# Mutating a minibinder against the Anillin PH domain

The target was the PH domain of Anillin from Drosophila melanogaster.

Target sequence: SVEYKGFLTMFEDISGFGAWHRRWCYLNGSVINYWKYPDDEKRKTPMGSIDLNSCTSQKVTTAPRDICARLNTMLLECERPALETDQESLIIVPNGRTTTVRHLLSADTKEEREEWCAYLNKALT

Starting binder: MITEEERERAREDFKRAFERFKRFPDIAVFQYDIEEEGDDYVLNVIAKNRKTGERRFLERRGPPDALGRMAEEILEEVQ

A model of the two together, with the target as the first chain:
């Protein structure tokens, strides 16, 4: 099964106040769990998760510039049931009963991005 | 090549300029990024003026000591 760890800088957007946050990410099978620090991985519940089984993307793509100001950023789109608190943004796209969530994932280097892309694409198949 | 001292100074200038953004309640900055390109910074911003509803992608290029001014110019243009 697929397993890979490393830092990714992720965009989180709260009603027009978004920021990029560097997270320690652990891809295991079809789920990416993430924490603030590597030491938290075995000590704390993840801050959040990305369920690749919920993704509508068949492969990682490069985020278009009209939704991502950071160059060479990986994009995954996933779908979940809509929430009453959903507000449309760069990364939250309500579609009636469901919501598309865009995950913008930036690696520190080109080499790390290539590794992340390879492992993510493998996990998506 | 941008030195570490230049980076630290540019980041502080940017933060100071960007804190002024709070004075413009009609402007939403959805995302920004600062990248090095040779001896220059490239600042990219995705922002919206809530009164017009227009979402804009704005880019400025310049040396490290101009980063703060580049941020101010973008904020003024979005208005």
């Amino acid at each position: 099964s697929v397993e890979y760890k490393g830092f990714l800088t992720m965009f989180e957007d709260i009603s027009g106040f978004g920021a990029w946050h560097r997270r320690w990410c652990y891809l295991n099978g079809s789920v990416i769990n993430y924490w603030k620090y590597p030491d938290d991985e075995k000590r704390k519940t993840p801050m959040g998760s990305i369920d690749l089984n919920s993704c509508t993307s068949q492969k990682v793509t490069t985020a278009p510039r009209d939704i991502c100001a950071r160059l060479n950023t990986m994009l995954l789109e996933c779908e979940r049931p809509a929430l009453e608190t959903d507000q449309e943004s760069l990364i939250i796209v309500p579609n009636g009963r469901t919501t598309t969530v865009r995950h913008l994932l930036s690696a520190d280097t080109k080499e790390e991005r290539e590794e992340w892309c390879a492992y993510l694409n493998k996990a998506l198949t | 090549m941008i030195t570490e001292e230049e980076r630290e100074r540019a980041r502080e200038d940017f933060k100071r300029a960007f804190e002024r953004f709070k004075r413009f309640p009609d402007i939403a900055v959805f995302q920004y990024d600062i990248e090095e390109e040779g001896d220059d910074y490239v600042l990219n911003v995705i922002a919206k003026n809530r009164k017009t509803g227009e979402r804009r992608f704005l880019e400025r290029r310049g040396p490290p000591d101009a980063l703060g001014r580049m941020a101010e110019e973008i904020l003024e243009e979005v208005q």

Every structure here, and every gain or loss in binding, was computed rather than measured.

## Step 1: Glu19Arg and Gln31Asn

Introducing Glu19Arg and Gln31Asn gave a large improvement in predicted binding. On the binder's first strand, the shorter Asn31 kept glutamine's hydrogen bond to the target's Ala69 backbone and its packing against Phe11, Trp20 and Cys68, but gave up a hydrogen bond to Ile67. In the binder's first helix, Arg19 grazed target Phe17, where glutamate had made no lasting contact. Neither mutation was tested alone, and both were carried forward.

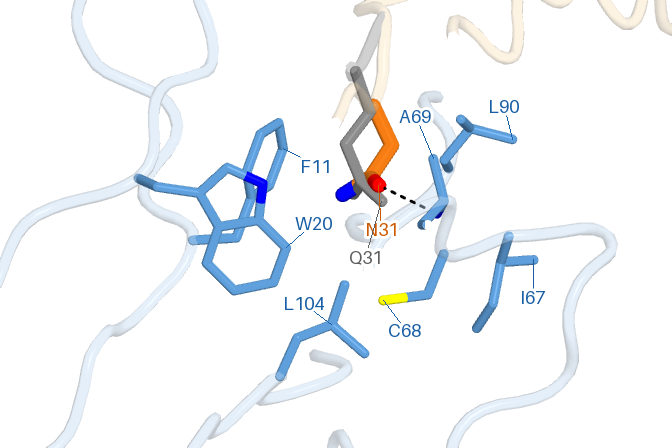
Gln31Asn, with the old side chain in gray, the new one in orange, and target residues including Phe11, Trp20 and Ala69 in blue. Throughout, dashed lines are the polar contacts of just the one model drawn; the text goes by what most predictions agree on, which may be fewer bonds.

## Step 2: Phe30Leu

Summed up briefly, the prediction for Phe30Leu was far worse. The first-strand phenylalanine had only brushed target Phe11 and Leu90, yet with leucine the binder could not be placed reliably. Such light contacts did not explain so large a loss.

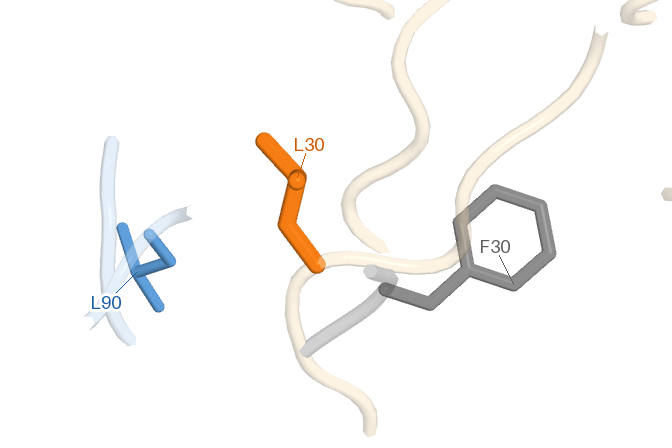
Phe30Leu beside target Leu90.

## Step 3: Ile46Trp and Arg50His

Ile46Trp with Arg50His made the modelled binding far worse. Ile46, on the binder's second strand, had rested against the target loop from Asp66 to Ala69, while Arg50, in a binder loop, had touched target Gln87. No convincing complex emerged. Tryptophan may have been too bulky, though the histidine could have shared the blame.

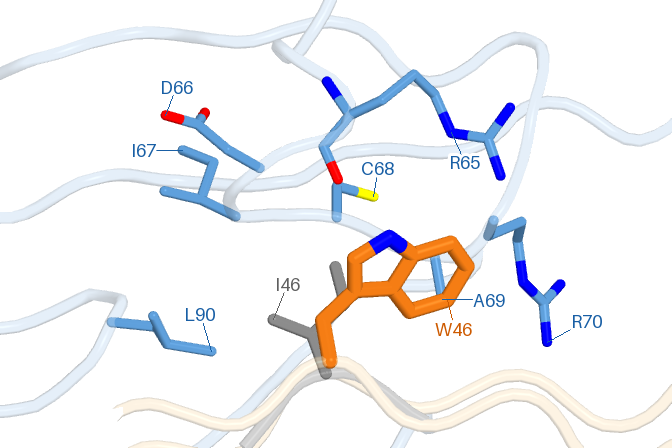
Ile46Trp with the target loop from Arg65 to Arg70.

## Step 4: Lys48Arg

Once the binder acquired Lys48Arg, the complex was predicted to be much less stable. The second-strand lysine had formed a salt bridge with target Glu88. Arginine preserved the charge but left the binder's position uncertain, so perhaps its broader tip fitted poorly.

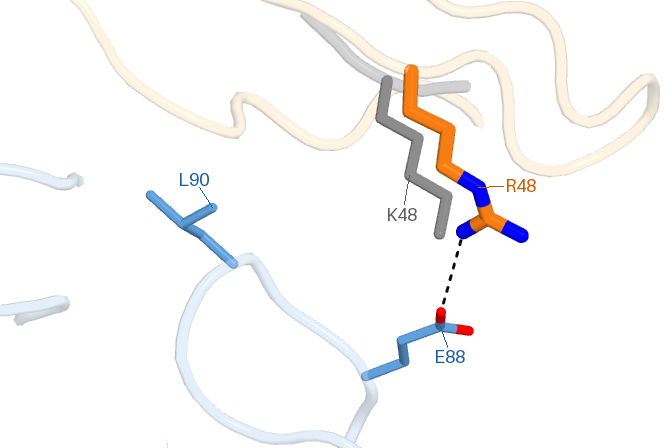
Lys48Arg near target Glu88 and Leu90.

## Step 5: Val29Ile and Lys48Asn

For the variant with Val29Ile and Lys48Asn, predicted affinity declined sharply. Binder Val29 had sat against target Phe11 and Ser89, and a short, neutral asparagine could not replace the lysine's salt bridge to target Glu88. That was a plausible cause, but no dependable structure emerged and the mutations were not separated.

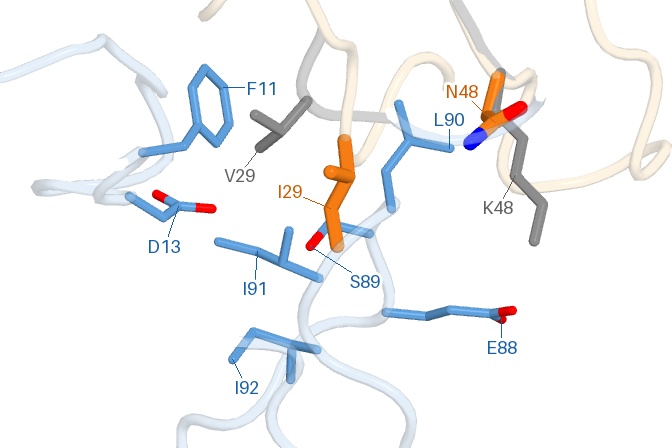
Val29Ile and Lys48Asn with target residues including Phe11, Glu88 and Ser89.

## Step 6: Val29Leu

Introducing Val29Leu improved predicted binding. This first-strand side chain kept its contact with target Ser89 and traded Phe11 for Glu88, while binder Arg19 settled more firmly against target Phe17. Leucine's longer reach may have suited this edge of the site. The variant became the best design so far.

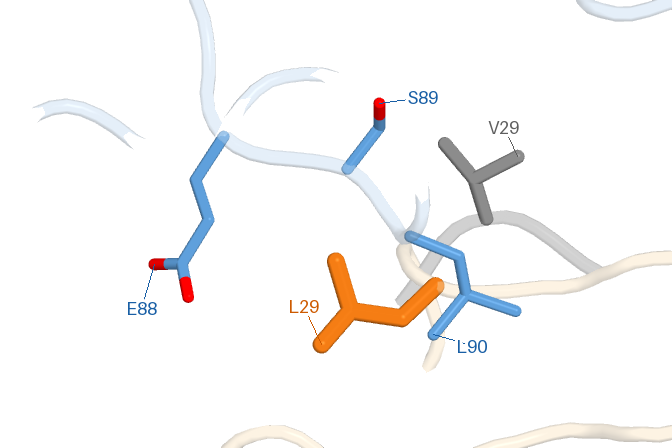
Val29Leu beside target Glu88, Ser89 and Leu90.

## Step 7: Ile46Tyr

The computed verdict on Ile46Tyr was much worse. Isoleucine's packing along target Asp66 to Ala69 gave way to an unresolved arrangement. As with tryptophan, a large ring may have crowded that loop.

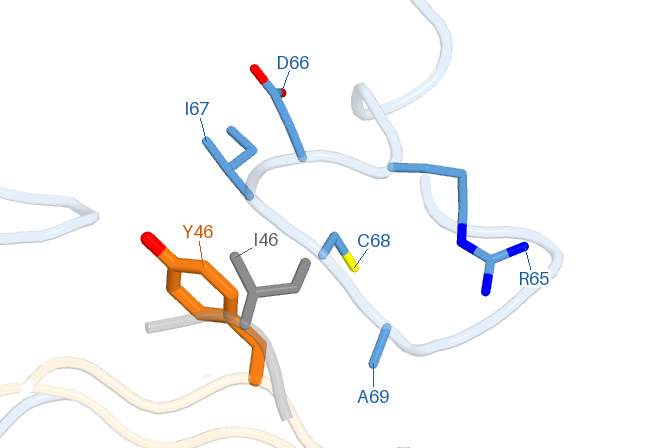
Ile46Tyr with target Arg65 through Ala69.

## Step 8: Ala28Glu and Phe30Tyr

Together, Ala28Glu and Phe30Tyr made the design a better predicted binder. Where alanine had made no lasting contact, binder Glu28 lay against target Ser89 and hydrogen-bonded to the Leu90 backbone. Binder Tyr30 replaced phenylalanine's glancing contacts with packing against target Ile67 and Leu90, and formed a hydrogen bond to Arg102, a natural partner for a hydroxyl. Either mutation could have driven the gain, and both were kept.

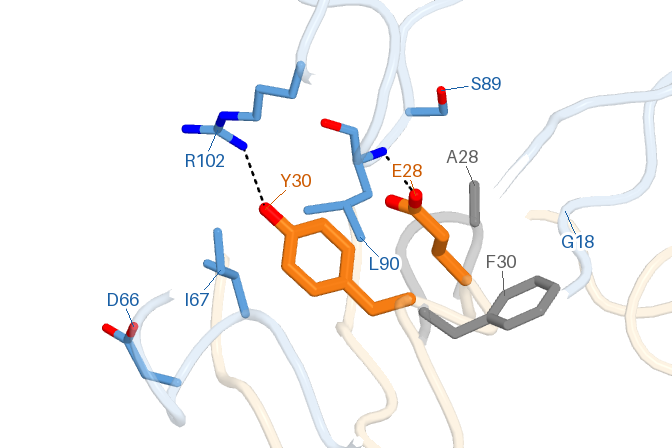
Ala28Glu and Phe30Tyr with target residues including Ile67, Ser89, Leu90 and Arg102.

## Step 9: Tyr30Leu

With Tyr30Leu in the binder, the modelled complex was far less stable. Leucine only skimmed target Phe11, Asp66 and Leu90, losing the tyrosine's firm packing and its bond to Arg102. Leucine had now fallen short of both aromatic residues here, suggesting that the ring itself mattered.

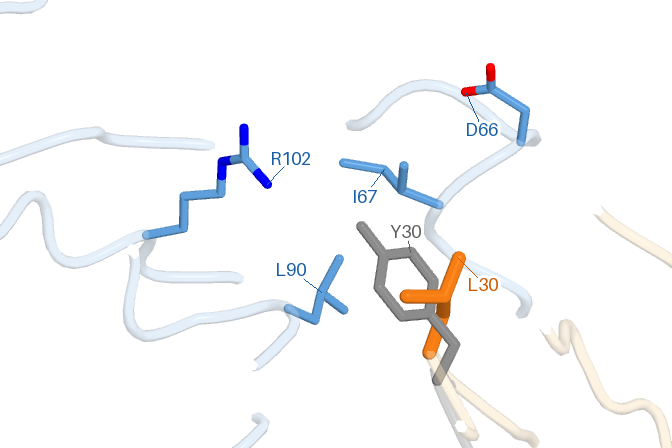
Tyr30Leu among target Asp66, Ile67, Leu90 and Arg102.

## Step 10: Asp33Pro and Arg50Gly

For the pairing of Asp33Pro and Arg50Gly, computed affinity fell steeply. Binder Asp33 had touched target Ala69 and formed a salt bridge with Arg70, whereas binder Arg50 had only grazed target Glu88. The variant had no trustworthy placement. Proline removed the charge and might also have distorted the first strand, although a cost from glycine could not be excluded.

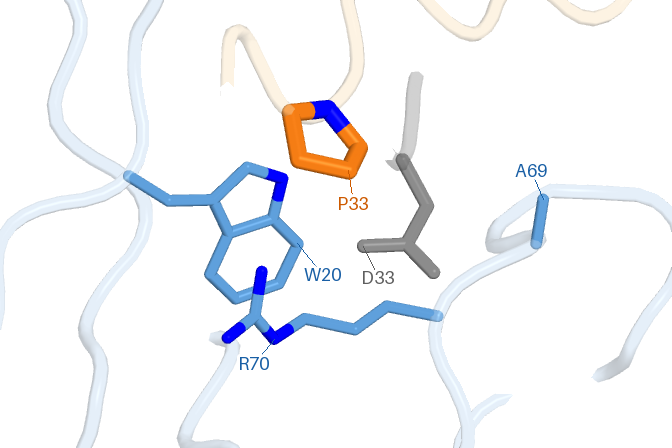
Asp33Pro near target Trp20, Ala69 and Arg70.

## Step 11: Asn31Ser and Phe57Tyr

Introducing Asn31Ser and Phe57Tyr brought a large decline in predicted binding. Binder Asn31 had hydrogen-bonded to the target's Ala69 backbone, and Phe57, on the binder's third strand, had leaned on target Asp66. Serine may have been too short to keep that bond, but with paired mutations and no reliable structure, the cause stayed open.

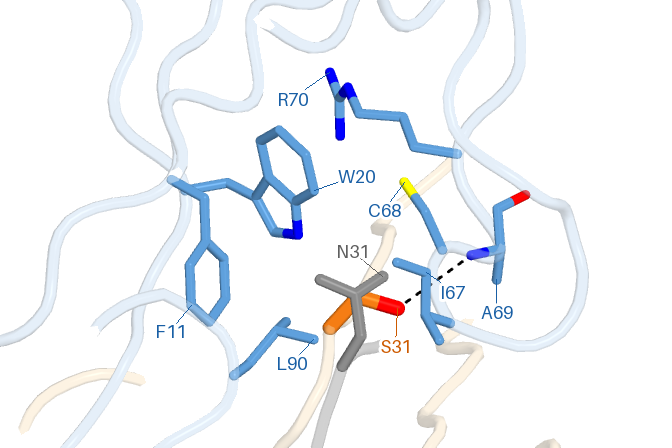
Asn31Ser with target residues including Cys68, Ala69 and Leu90.

## Step 12: Phe18Tyr

In a word, the prediction for Phe18Tyr was better. The ring, on the binder's first helix, stayed against target Phe17 and gained a hydrogen bond to the Gly18 backbone. Nearby, binder Lys22 bonded to the backbone of target Gly16, and binder Tyr32 switched a hydrogen bond from the backbone of target Trp20 to that of Gly18. The added hydroxyl probably helped anchor this patch, even though binder Glu28 lost its bond to target Leu90. This became the best design so far.

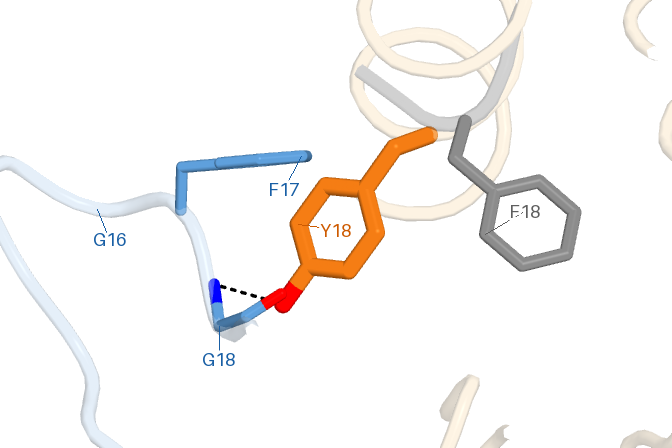
Phe18Tyr beside target Gly16, Phe17 and Gly18.

## Step 13: Arg55His

Arg55His made the design a worse predicted binder. The third-strand arginine had held target Asp66 through both a salt bridge and a hydrogen bond to its backbone. Histidine, mostly uncharged at neutral pH, kept only the hydrogen bond, which pointed to the lost charge as the cost.

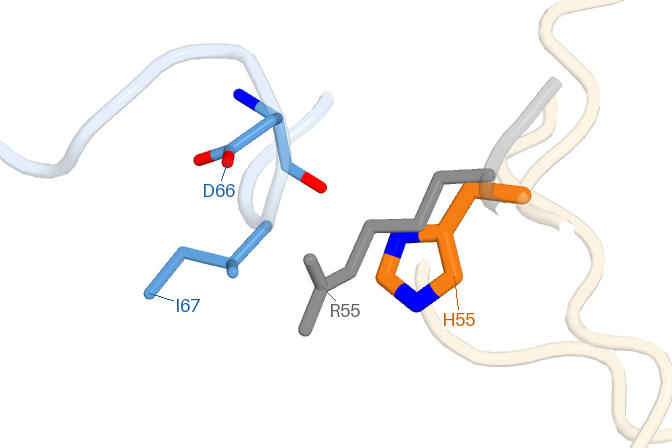
Arg55His beside target Asp66 and Ile67.

## Step 14: Ile46Tyr

When the updated binder acquired Ile46Tyr, the predicted complex was again much less stable. Isoleucine had nestled against target Ile67, Cys68 and Ala69, and tyrosine yielded no credible fit. The mutations adopted since step 7 had apparently made no room for a ring.

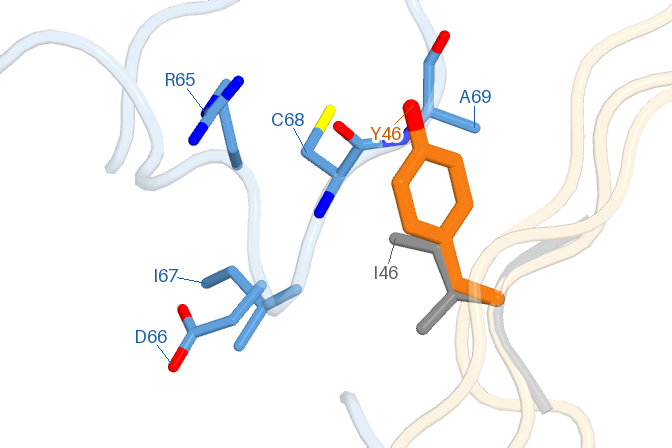
Ile46Tyr alongside the target loop from Arg65 to Ala69.

## Step 15: Ile46Pro

For the Ile46Pro variant, predicted affinity dropped heavily. No clear arrangement replaced isoleucine's packing against target Ile67 to Ala69. Bulk was an unlikely explanation here, but proline lacks a backbone amide hydrogen and may have disrupted the binder's second strand.

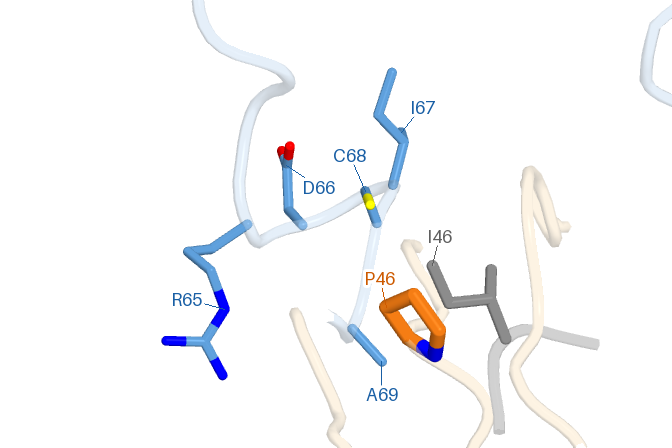
Ile46Pro with target Arg65 through Ala69.

## Step 16: Tyr18Phe and Arg55Tyr

Introducing Tyr18Phe and Arg55Tyr produced a large decline in modelled binding. The pair removed both the hydroxyl that reached target Gly18 and the charge that met target Asp66, and the binder could no longer be positioned with confidence. Steps 12 and 13 suggested that both losses contributed.

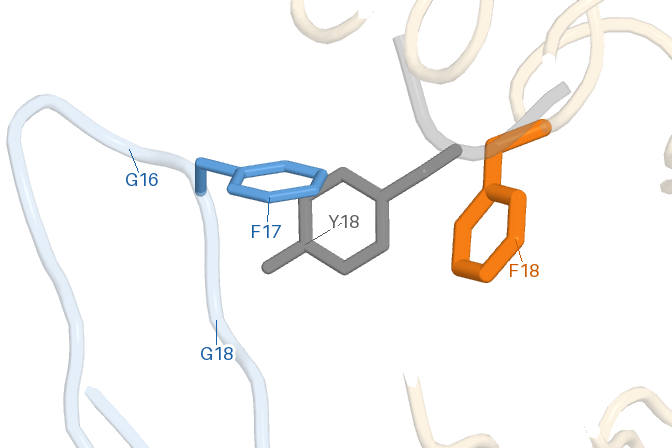
Tyr18Phe near target Gly16, Phe17 and Gly18.

## Step 17: Tyr30Lys

Put briefly, Tyr30Lys was predicted to be far worse. Lysine made only faint contact with target Leu90, losing tyrosine's packing against Ile67 and its bond to Arg102. A flexible, positive side chain was probably a poor match for hydrophobic residues next to an arginine.

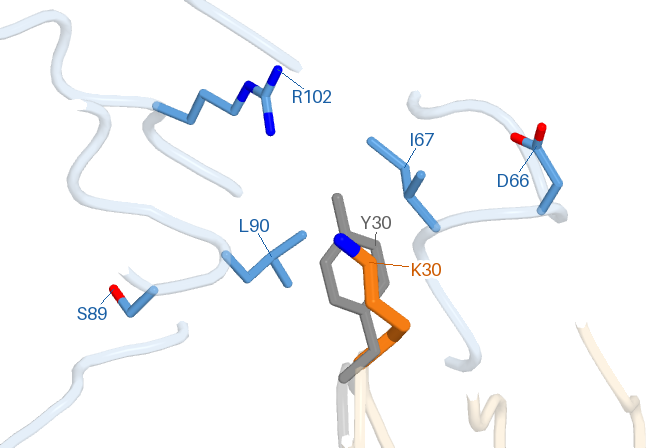
Tyr30Lys with target residues including Ile67, Leu90 and Arg102.

## Step 18: Asp33Ile

Asp33Ile made the computed binding much weaker. Aspartate had lain against target Ala69 and paired with Arg70, while the variant found no well-defined position. Since isoleucine generally suits strands, the missing salt bridge was a likely cause, and one shared with the earlier proline variant.

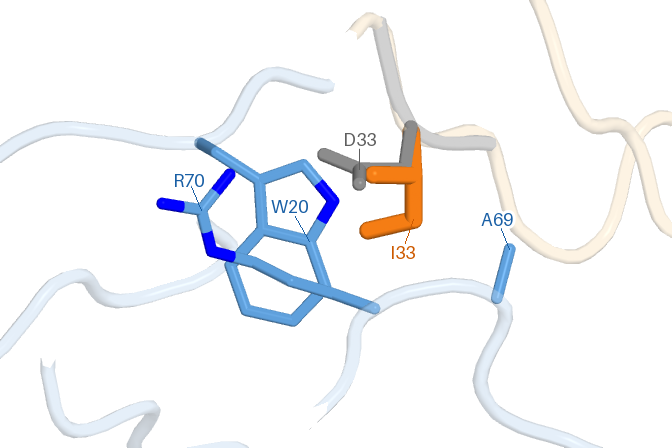
Asp33Ile beside target Trp20, Ala69 and Arg70.

## Step 19: Tyr18Phe and Phe57Asn

Once the binder acquired Tyr18Phe and Phe57Asn, the complex was expected to be far less stable. The binder lost the hydroxyl bonded to target Gly18 and the ring resting on target Asp66, and its placement became uncertain. Step 12 implied a cost for the hydroxyl, but the ring's share was not isolated.

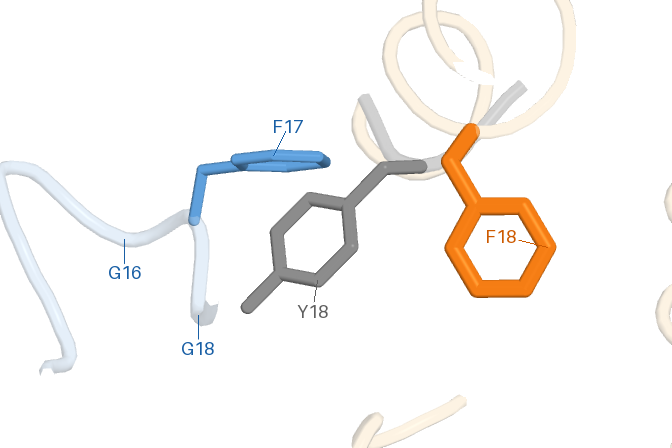
Tyr18Phe with target Gly16 through Gly18.

## What this target wants from a binder

The best design overall came from step 12 and carried Phe18Tyr, Glu19Arg, Ala28Glu, Val29Leu, Phe30Tyr and Gln31Asn. Its predicted binding was far better than that of the starting design, and its interface was modelled with confidence.

Final binder: MITEEERERAREDFKRAYRRFKRFPDIELYNYDIEEEGDDYVLNVIAKNRKTGERRFLERRGPPDALGRMAEEILEEVQ

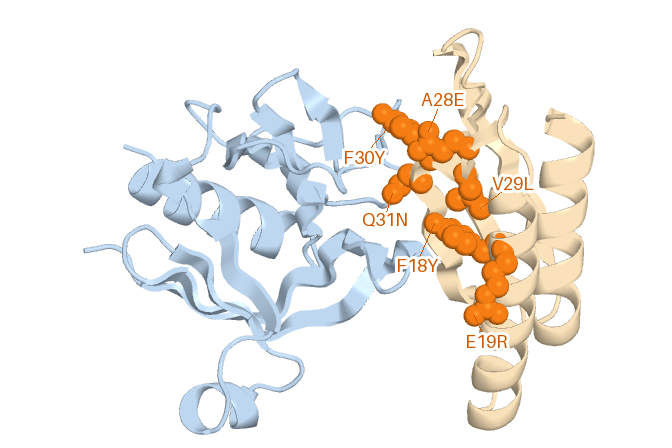
The whole final complex, with the target in pale blue, the binder in pale orange and side chains that differ from the start as orange spheres.

The predictions favored an interface centered on the binder's first strand. There, Tyr30 offered a ring to target Ile67 and Leu90 and a hydroxyl to Arg102. Binder Asn31 bonded to the target backbone at Ala69, binder Tyr32 engaged target Phe11, Gly18 and Trp20, and binder Asp33 supplied a negative charge for target Arg70.

Around that center, they favored tyrosine at binder position 18 for target Phe17 and Gly18, leucine over valine at 29, isoleucine at 46 against the target's Ile67 to Ala69 loop, and a positive arginine at 55 for target Asp66. Binder Phe57 also covered that aspartate, though it was never mutated alone.

In the binder, the predictions argued against leucine or lysine at 30, losing the charge at 33 or 55, large rings or proline at 46, and replacing Lys48, even with arginine.